Antibody Fv designs against NrdH-redoxin from Desulfosporosinus

This site asked an antibody to cover greasy side chains while also accommodating arginines and exposed loop backbone, polar groups that are costly to bury without a partner. All structures and outcomes here were computational predictions, and none was measured by experiment.

Target sequence: MKHEVIMYTLPLCPYCARAKRFLSSKGILFTEKNILFPGHFKEMRKVTDQIGVPITVVGERILTRFSSAEYEEVFQSK

Starting design: VH: EVKLVESGGDLVKPGGSLKLSCAASGFTFSEYFMSWVRQTPDKRLEWVATIYDDGDTTYYPDSVKGRFTISRDNAKNTLYLQIDSLKSEDTAIYFCARNLDVEGMDYWGQGTSVTVSS VL: DIVMTQSPATLSVTPGDRVSLSCRASQTIHFLVHWYQQKSHESPRLLIKFASFRASGIPSRFSGSGSGSDFTLSINSVEPEDVGVYYCQNALSGTITFGGGTKLEIK

Modelled complex:
């Protein structure tokens, strides 16, 4: 069983584009939440004190920016 | 500690060329976007180039496009700015800055001075 | 390009004063504005991110507010070391633009 994956993003965000491309290339479904919408920004603030994007939430893990090493670790099935 | 040190600024004639360097230390240079921002004599700030961590994706404002070339050598932790066809309006202090993408530029070097005079 | 307009050009104050610096964008940029401080003989320093979030190490007397196209940087009790020029920056697009700056000086 896999946790729901939520990604908080902004328009014109290169790290967001990379993170989305990574998840798509692995066939991982995720919900994108654009934080220009106040409800999405408020939601993000409840789960992290980080304000930069992307913020990817999967289970108890919170991933910031884009590190391919960190994303590989989290989204590998081990 | 993050440290950025620019060099290569000089007095040059219009139409000349100059290459600026920025030595980076205290962070994993190859993982960050980098930018050049210049400060003209009237103290205005003008962004002039950004390069992604891949070394290939670059952006420039129209005012310098075609004359300015940003590049980097990730093995040497060094950022460059090639300035061709120098104009008097290129006179400025040139800063390199670590670019956090949407979070702004969090570390800036001390700047290197370029003066274009006939 | 998004034009960032700052006012006033110069602000002369007494230590302890509460001051506000204005930045206006030529179109809505939501909360996507950053503020920088440049002290005399220094390079710029990131001060406020995303209109209202202090960068690391920035004293709490600095605060930012606004959304849309009108933004304010506030210093609730100016100290002598706050002398310098303050710049706002558009963070909405890949084209980076700065305001013309507001010079803060002590009377």
């Amino acid at each position: 069983m896999k946790h729901e994956v939520i990604m908080y993003t902004l328009p014109l965000c290169p790290y967001c584009a990379r993170a989305k491309r990574f998840l798509s290339s692995k066939g991982i479904l995720f919900t994108e939440k654009n934080i220009l919408f106040p409800g999405h920004f408020k939601e993000m603030r409840k789960v992290t004190d980080q304000i930069g994007v992307p913020i990817t939430v999967v289970g108890e893990r919170i991933l910031t920016r884009f590190s391919s090493a960190e994303y590989e670790e989290v989204f590998q099935s081990k | 500690e993050v440290k950025l040190v620019e060099s290569g600024g000089d007095l040059v004639k219009p139409g000349g060329s100059l290459k600026l360097s920025c030595a980076a230390s205290g962070f994993t240079f190859s993982e960050y976007f980098m930018s050049w921002v210049r400060q003209t004599p009237d103290k205005r700030l003008e962004w002039v180039a950004t390069i992604y961590d891949d070394g290939d994706t670059t952006y420039y404002p129209d005012s310098v496009k075609g004359r300015f070339t940003i590049s980097r050598d990730n093995a040497k932790n060094t950022l460059y700015l090639q300035i061709d066809s120098l104009k008097s309006e290129d006179t400025a202090i040139y800063f390199c800055a670590r670019n956090l993408d949407v979070e702004g530029m969090d570390y800036w070097g001390q700047g290197t001075s370029v003066t274009v005079s006939s | 390009d998004i034009v960032m307009t700052q006012s006033p050009a110069t602000l002369s104050v007494t230590p302890g004063d509460r001051v506000s610096l204005s930045c206006r964008a030529s179109q809505t940029i939501h909360f996507l504005v950053h503020w920088y401080q440049q002290k005399s003989h220094e390079s710029p320093r990131l001060l406020i991110k995303f209109a209202s979030f202090r960068a690391s190490g920035i004293p709490s007397r600095f605060s930012g507010s606004g959304s849309g196209s009108d933004f304010t940087l506030s210093i609730n009790s100016v100290e002598p070391e706050d002398v310098g020029v303050y710049y706002c920056q558009n963070a909405l697009s890949g084209t980076i633009t700065f305001g013309g700056g507001t010079k803060l000086e002590i009377k």

Numbering is sequential along each chain. Antibody residues are marked VH or VL, and unmarked residues belong to the target.

In the starting model, VH F33, Y52 and D101 gathered around helical P14, and VH D53 formed a salt bridge with R18. VH V102 lay against L10 and C13, while the VL loops covered L10, I35, L36, F41 and I51. Each candidate was made from, and compared with, the best design so far, called the incumbent.

Candidate 1. VH D101N left the modelled interaction about as strong as before. The asparagine kept the aspartate's contact with P14 but lost Y15, while VH E103 gained a salt bridge to R65. Removing this charge offered no evident net advantage, and the starting design remained the incumbent.

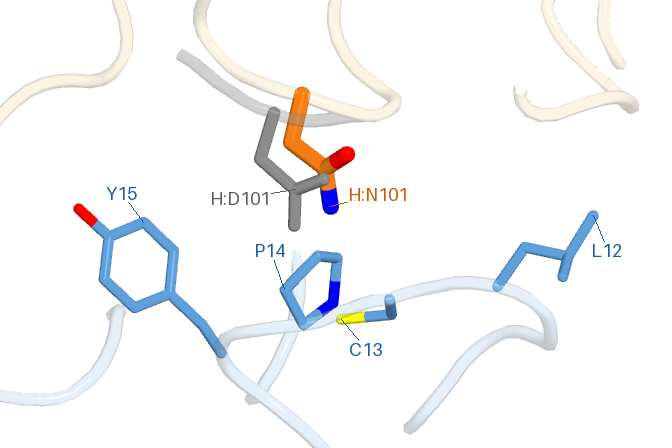
VH D101N is shown near L12, C13, P14 and Y15, with the old side chain gray, the new one orange and target residues blue. These views use one predicted model apiece and draw its polar contacts as dashes; only those that persist from model to model count as bonds in the text.

Candidate 2. VH V102N, in CDR-H3, was predicted to boost binding greatly. Valine had rested against L10 and C13; asparagine kept L10 and hydrogen-bonded to the backbone of V53. VH E31 also gained a backbone hydrogen bond to R65. A small amide probably suited this spot because it could satisfy exposed backbone, which valine's side chain cannot. This became the incumbent.

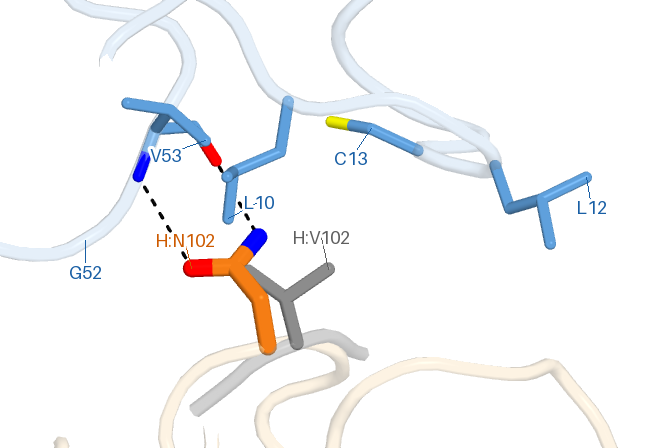
VH V102N is shown with L10, L12, C13, G52 and V53.

Candidate 3. With VH F33L, VL F31M and VL F53Q, the modelled interaction got much weaker. The pose shifted: VL M31 traded I35 and L36 for F41 and I51, VL Q53 lost F41, and VH E31 let go of R65. VH L33 still reached P14 and Y15. Removing three rings may have loosened the fit, though no single edit could be blamed.

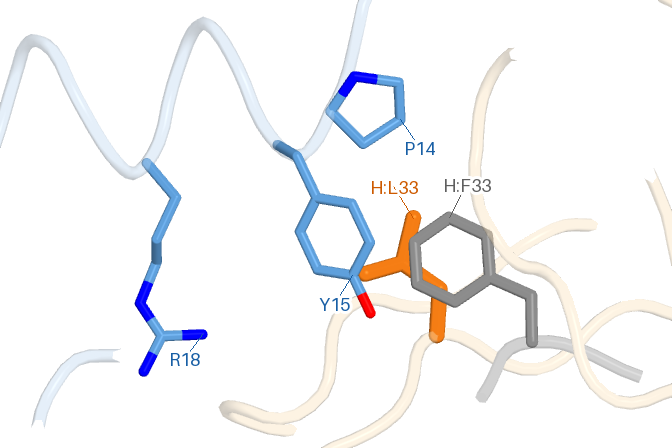
VH F33L is shown with P14, Y15 and R18.

Candidate 4. VH D101T, VH N102G and VL F53Y were computed to be highly unfavorable. No reliable pose emerged, so the new contacts were unknown. Glycine necessarily removed the amide that had bonded to V53, a plausible but unproven contributor.

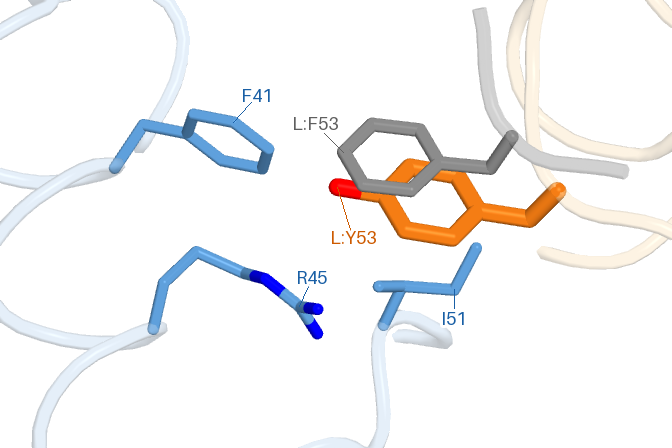
VL F53Y is shown with F41, R45 and I51.

Candidate 5. Together, VH F33H, VH E103A and VL L92F were predicted to diminish binding. The histidine kept Y15 and bonded to the backbone of F66, but both it and VH D101 lost P14. VH A103 only grazed G52, while VL F92 settled against L12. Uncovering the nonpolar proline may have outweighed the gains.

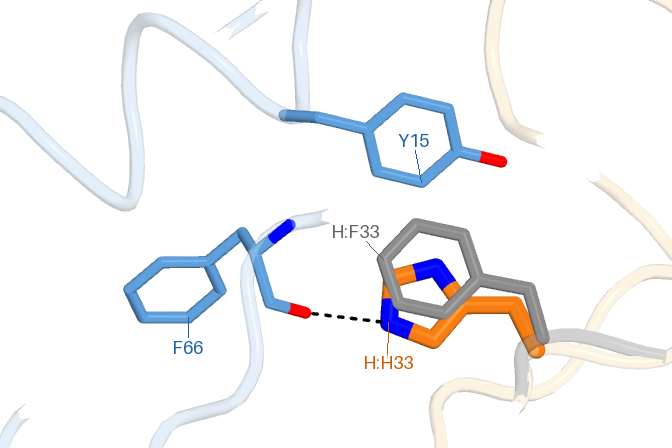
VH F33H is shown with Y15 and F66, the old binder overlaid on the new pose.

Candidate 6. The modelled interaction got stronger with VH N99T, L100E and D101N. VH L100 had made no lasting contact, whereas the glutamate lay against Y15 and formed a salt bridge with R65, which VH E31 and Y32 released. VH N101 exchanged P14 contact for hydrogen bonds to the Y15 and V53 backbone; VH T99 stayed off the target. Since VH D101N alone had been neutral earlier, any benefit from it probably depended on its new neighbors. This became the incumbent.

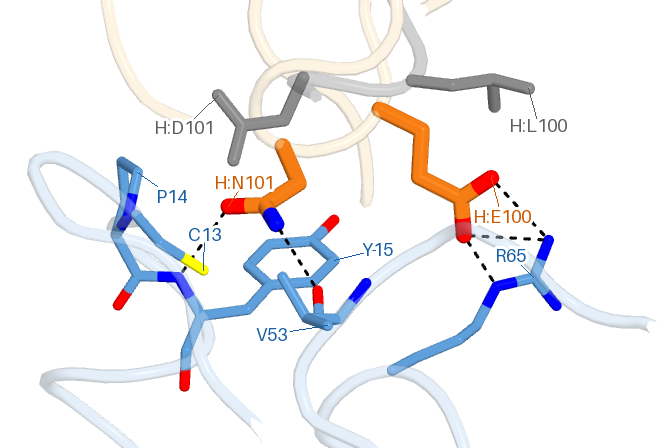
VH D101N and L100E are shown with C13, P14, Y15, V53 and R65.

Candidate 7. VH Y52F, VL H30Y and VL F53Y were predicted to diminish binding sharply. VH F52 extended from P14 to Y15 and R18, and VL Y30 kept L36. However, VL Y53 retained only I51, losing F41 and R45, and VL F31 lost I35. The added hydroxyl at VL 53 may have fitted this largely nonpolar patch poorly.

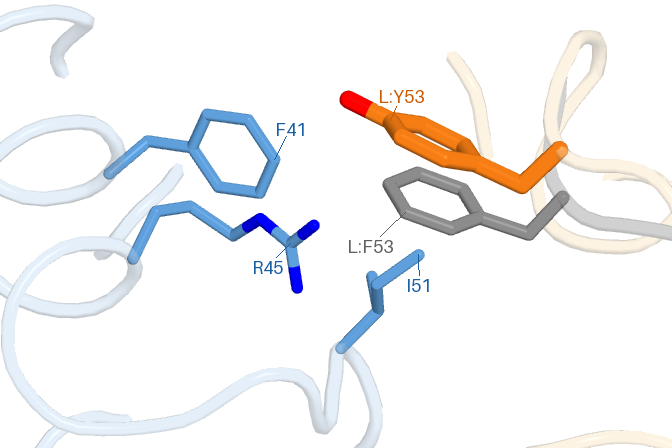
VL F53Y is shown beside F41, R45 and I51.

Candidate 8. The combination of VH Y52F, VH D54L and VL I96Q was computed to be strongly unfavorable. VH F52 slipped off P14, and the other two positions made no persistent contact before or after. VH F33 lost R18 and VL F53 lost R45, hinting at indirect effects on the loops, but the contacts did not explain so large a drop.

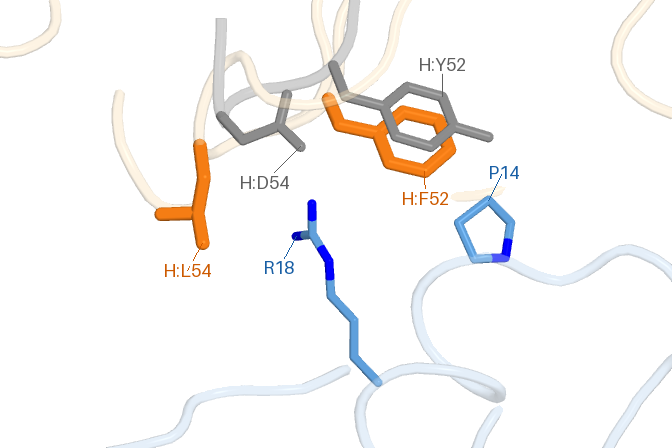
VH Y52F and D54L are shown with P14 and R18.

Candidate 9. VH D54L, VL F53Y and VL A91F made the modelled interaction far weaker. The leucine reached R18 as VH F33 lost it, and VL F91 stayed off the target. VL Y53 kept F41 and I51 but lost R45. Although VH E103 gained a bond to the G52 backbone, VH N101 lost its bond to Y15 and VH E100 lost Y15 too, suggesting a disturbed CDR-H3 fit.

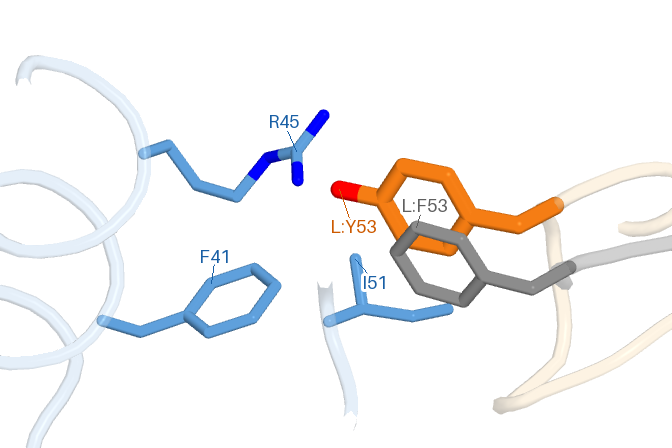
VL F53Y is drawn with F41, R45 and I51.

Candidate 10. VL H30Y, L92F and G94L were computed to be favorable. VL Y30 covered L36 as histidine had, and VL F92 merely brushed L12, like the leucine before it. The clearest change was at VL 94 in CDR-L3, where leucine made full contact with L12, which glycine had only skimmed. Added hydrophobic burial was a plausible cause, though no edit was isolated. This became the incumbent.

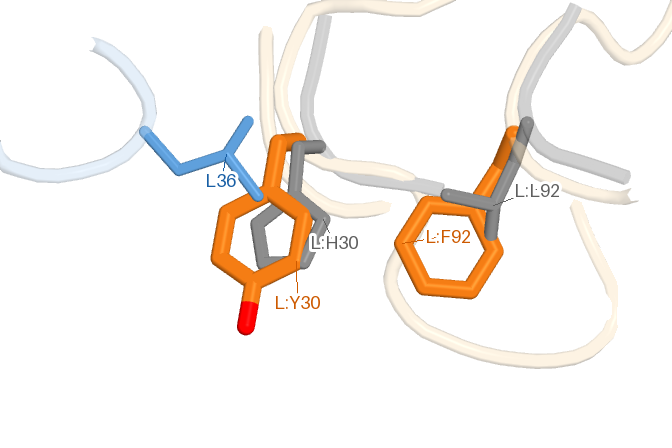
VL H30Y and L92F are shown with L36.

Candidate 11. The modelled interaction got weaker after VH Y52F, VL F53Y and VL A55V. VH F52 kept P14 and VL V55 made no lasting contact, but VL Y53 lost F41 and R45. VL L32 also left L36, and VH N102 lost the bond it had by then formed with the L12 backbone. Seemingly conservative edits thus came with losses across both chains.

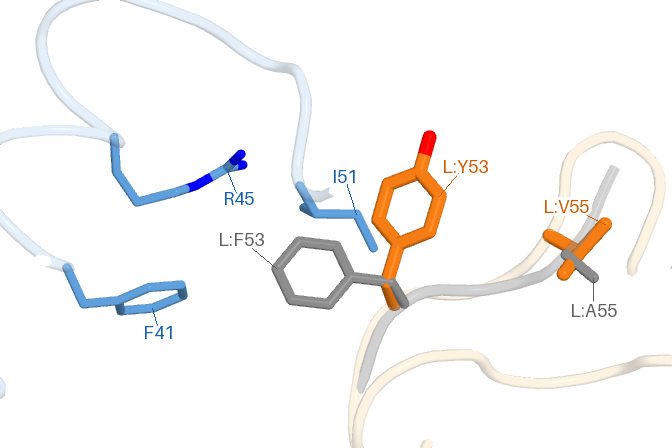
VL F53Y and A55V are shown with F41, R45 and I51.

Candidate 12. VH F33W, VL Y30M and VL F31I were predicted to diminish binding severely. The original rings had covered P14, Y15 and R18 on one side, and I35, L36 and F41 on the other. The candidate could not be placed with confidence, so crowding by tryptophan or poorer coverage by the aliphatic replacements remained conjecture.

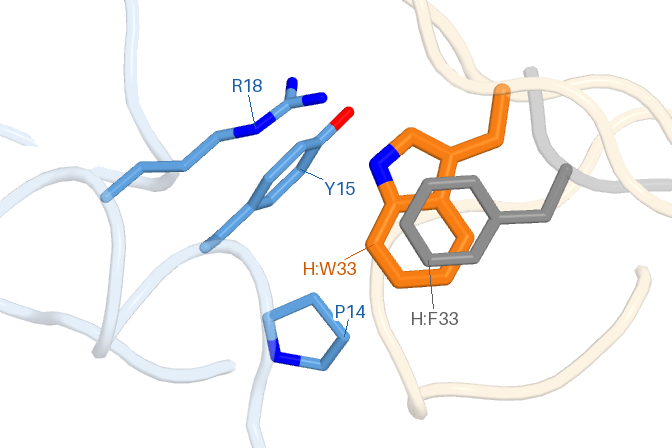
VH F33W is shown with P14, Y15 and R18.

Candidate 13. VH F33I, VL S93G and VL L94Y were computed to be unfavorable. Isoleucine held P14 but lost Y15 and R18, while both VL positions kept their previous degree of contact with L12. A short, branched side chain probably could not span the helix as phenylalanine had.

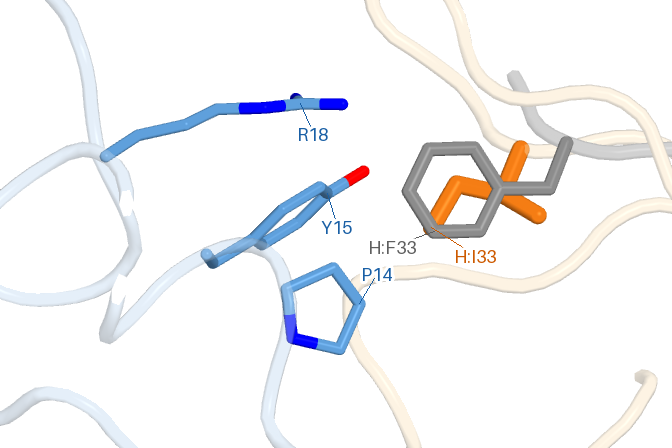
VH F33I is shown with P14, Y15 and R18.

Candidate 14. With VH E103Y, VL F31L and VL F92L, the modelled interaction became much weaker. No dependable pose was found. Of the three original residues, only VL F31 had made substantial contacts, with I35, L36 and F41, so losing its ring was one suspect; added bulk at VH 103 was another.

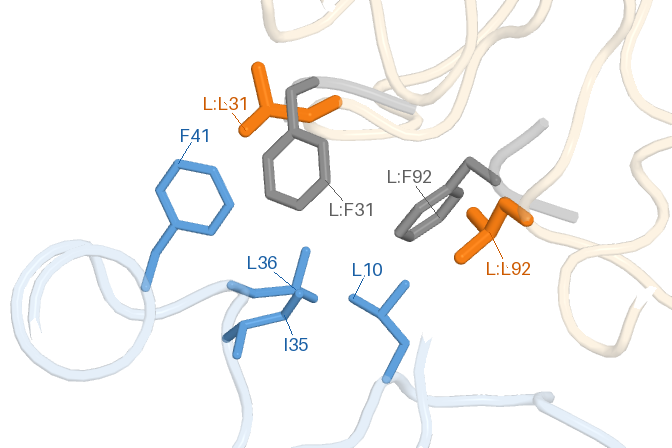
VL F31L and F92L are shown with L10, I35, L36 and F41.

Candidate 15. VH E100P, VL F53S and VL L94M were predicted to diminish binding heavily. Proline gave up Y15 and the R65 salt bridge, serine kept only I51, and methionine scarcely reached L12. Charge pairing and nonpolar coverage were lost together, and either could have mattered.

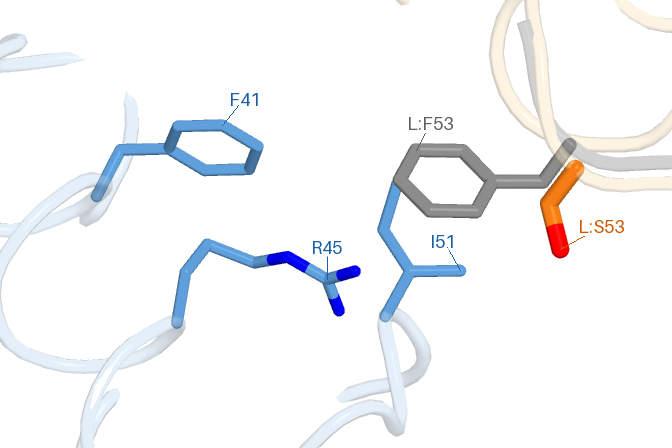
VL F53S is shown with F41, R45 and I51.

Candidate 16. VH D53L, VL F53Q and VL S93K were computed to be very unfavorable. Leucine could not keep the R18 salt bridge, glutamine only skimmed I51 and G52, and lysine stayed marginal at L12. VL F31 and L32 also lost L36, and VH F33 lost Y15. A nonpolar group facing a charge, and a polar one facing grease, were both likely mismatches.

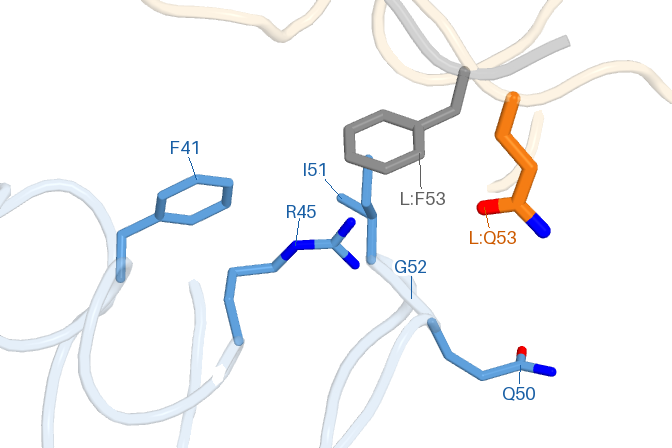
VL F53Q is shown with F41, R45, Q50, I51 and G52.

Candidate 10 was the best overall, with a confidently modelled interface and far stronger predicted binding than the start. It carried VH N99T, L100E, D101N and V102N, plus VL H30Y, L92F and G94L.

Final design: VH: EVKLVESGGDLVKPGGSLKLSCAASGFTFSEYFMSWVRQTPDKRLEWVATIYDDGDTTYYPDSVKGRFTISRDNAKNTLYLQIDSLKSEDTAIYFCARTENNEGMDYWGQGTSVTVSS VL: DIVMTQSPATLSVTPGDRVSLSCRASQTIYFLVHWYQQKSHESPRLLIKFASFRASGIPSRFSGSGSGSDFTLSINSVEPEDVGVYYCQNAFSLTITFGGGTKLEIK

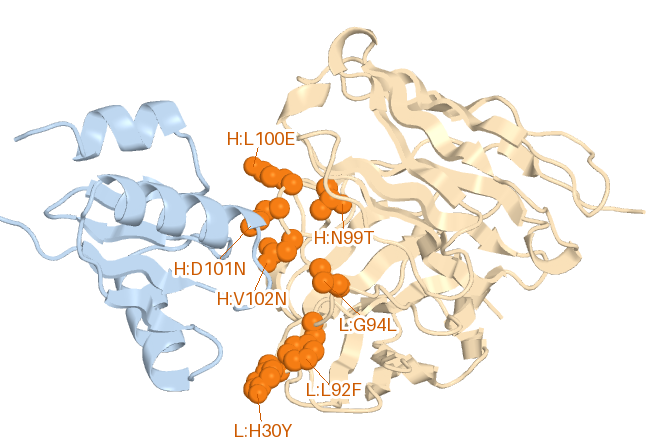
The whole final complex is shown, target pale blue and binder pale orange, with side chains that differ from the start as orange spheres.

The predictions favored a polar CDR-H3 flanked by hydrophobic contacts. Asparagines at VH 101 and 102 met the backbone of L12, Y15 and V53, with VH V102N the only gain traced to a single edit. Acids at VH 53 and 100 paired with R18 and R65. Around them, the models preferred phenylalanine at VH 33 over P14, Y15 and R18, at VL 31 over I35, L36 and F41, and at VL 53 over F41, R45 and I51. VH Y52 covered P14; VL Y30, L32 and F50 covered L36, L10 and I51; and VL L94 covered L12.

The predictions argued against removing those acids, dropping the VH Y52 hydroxyl, or replacing the three key phenylalanines, even with tyrosine at VL 53. Each such edit came bundled with others, so these cautions rested on combined outcomes.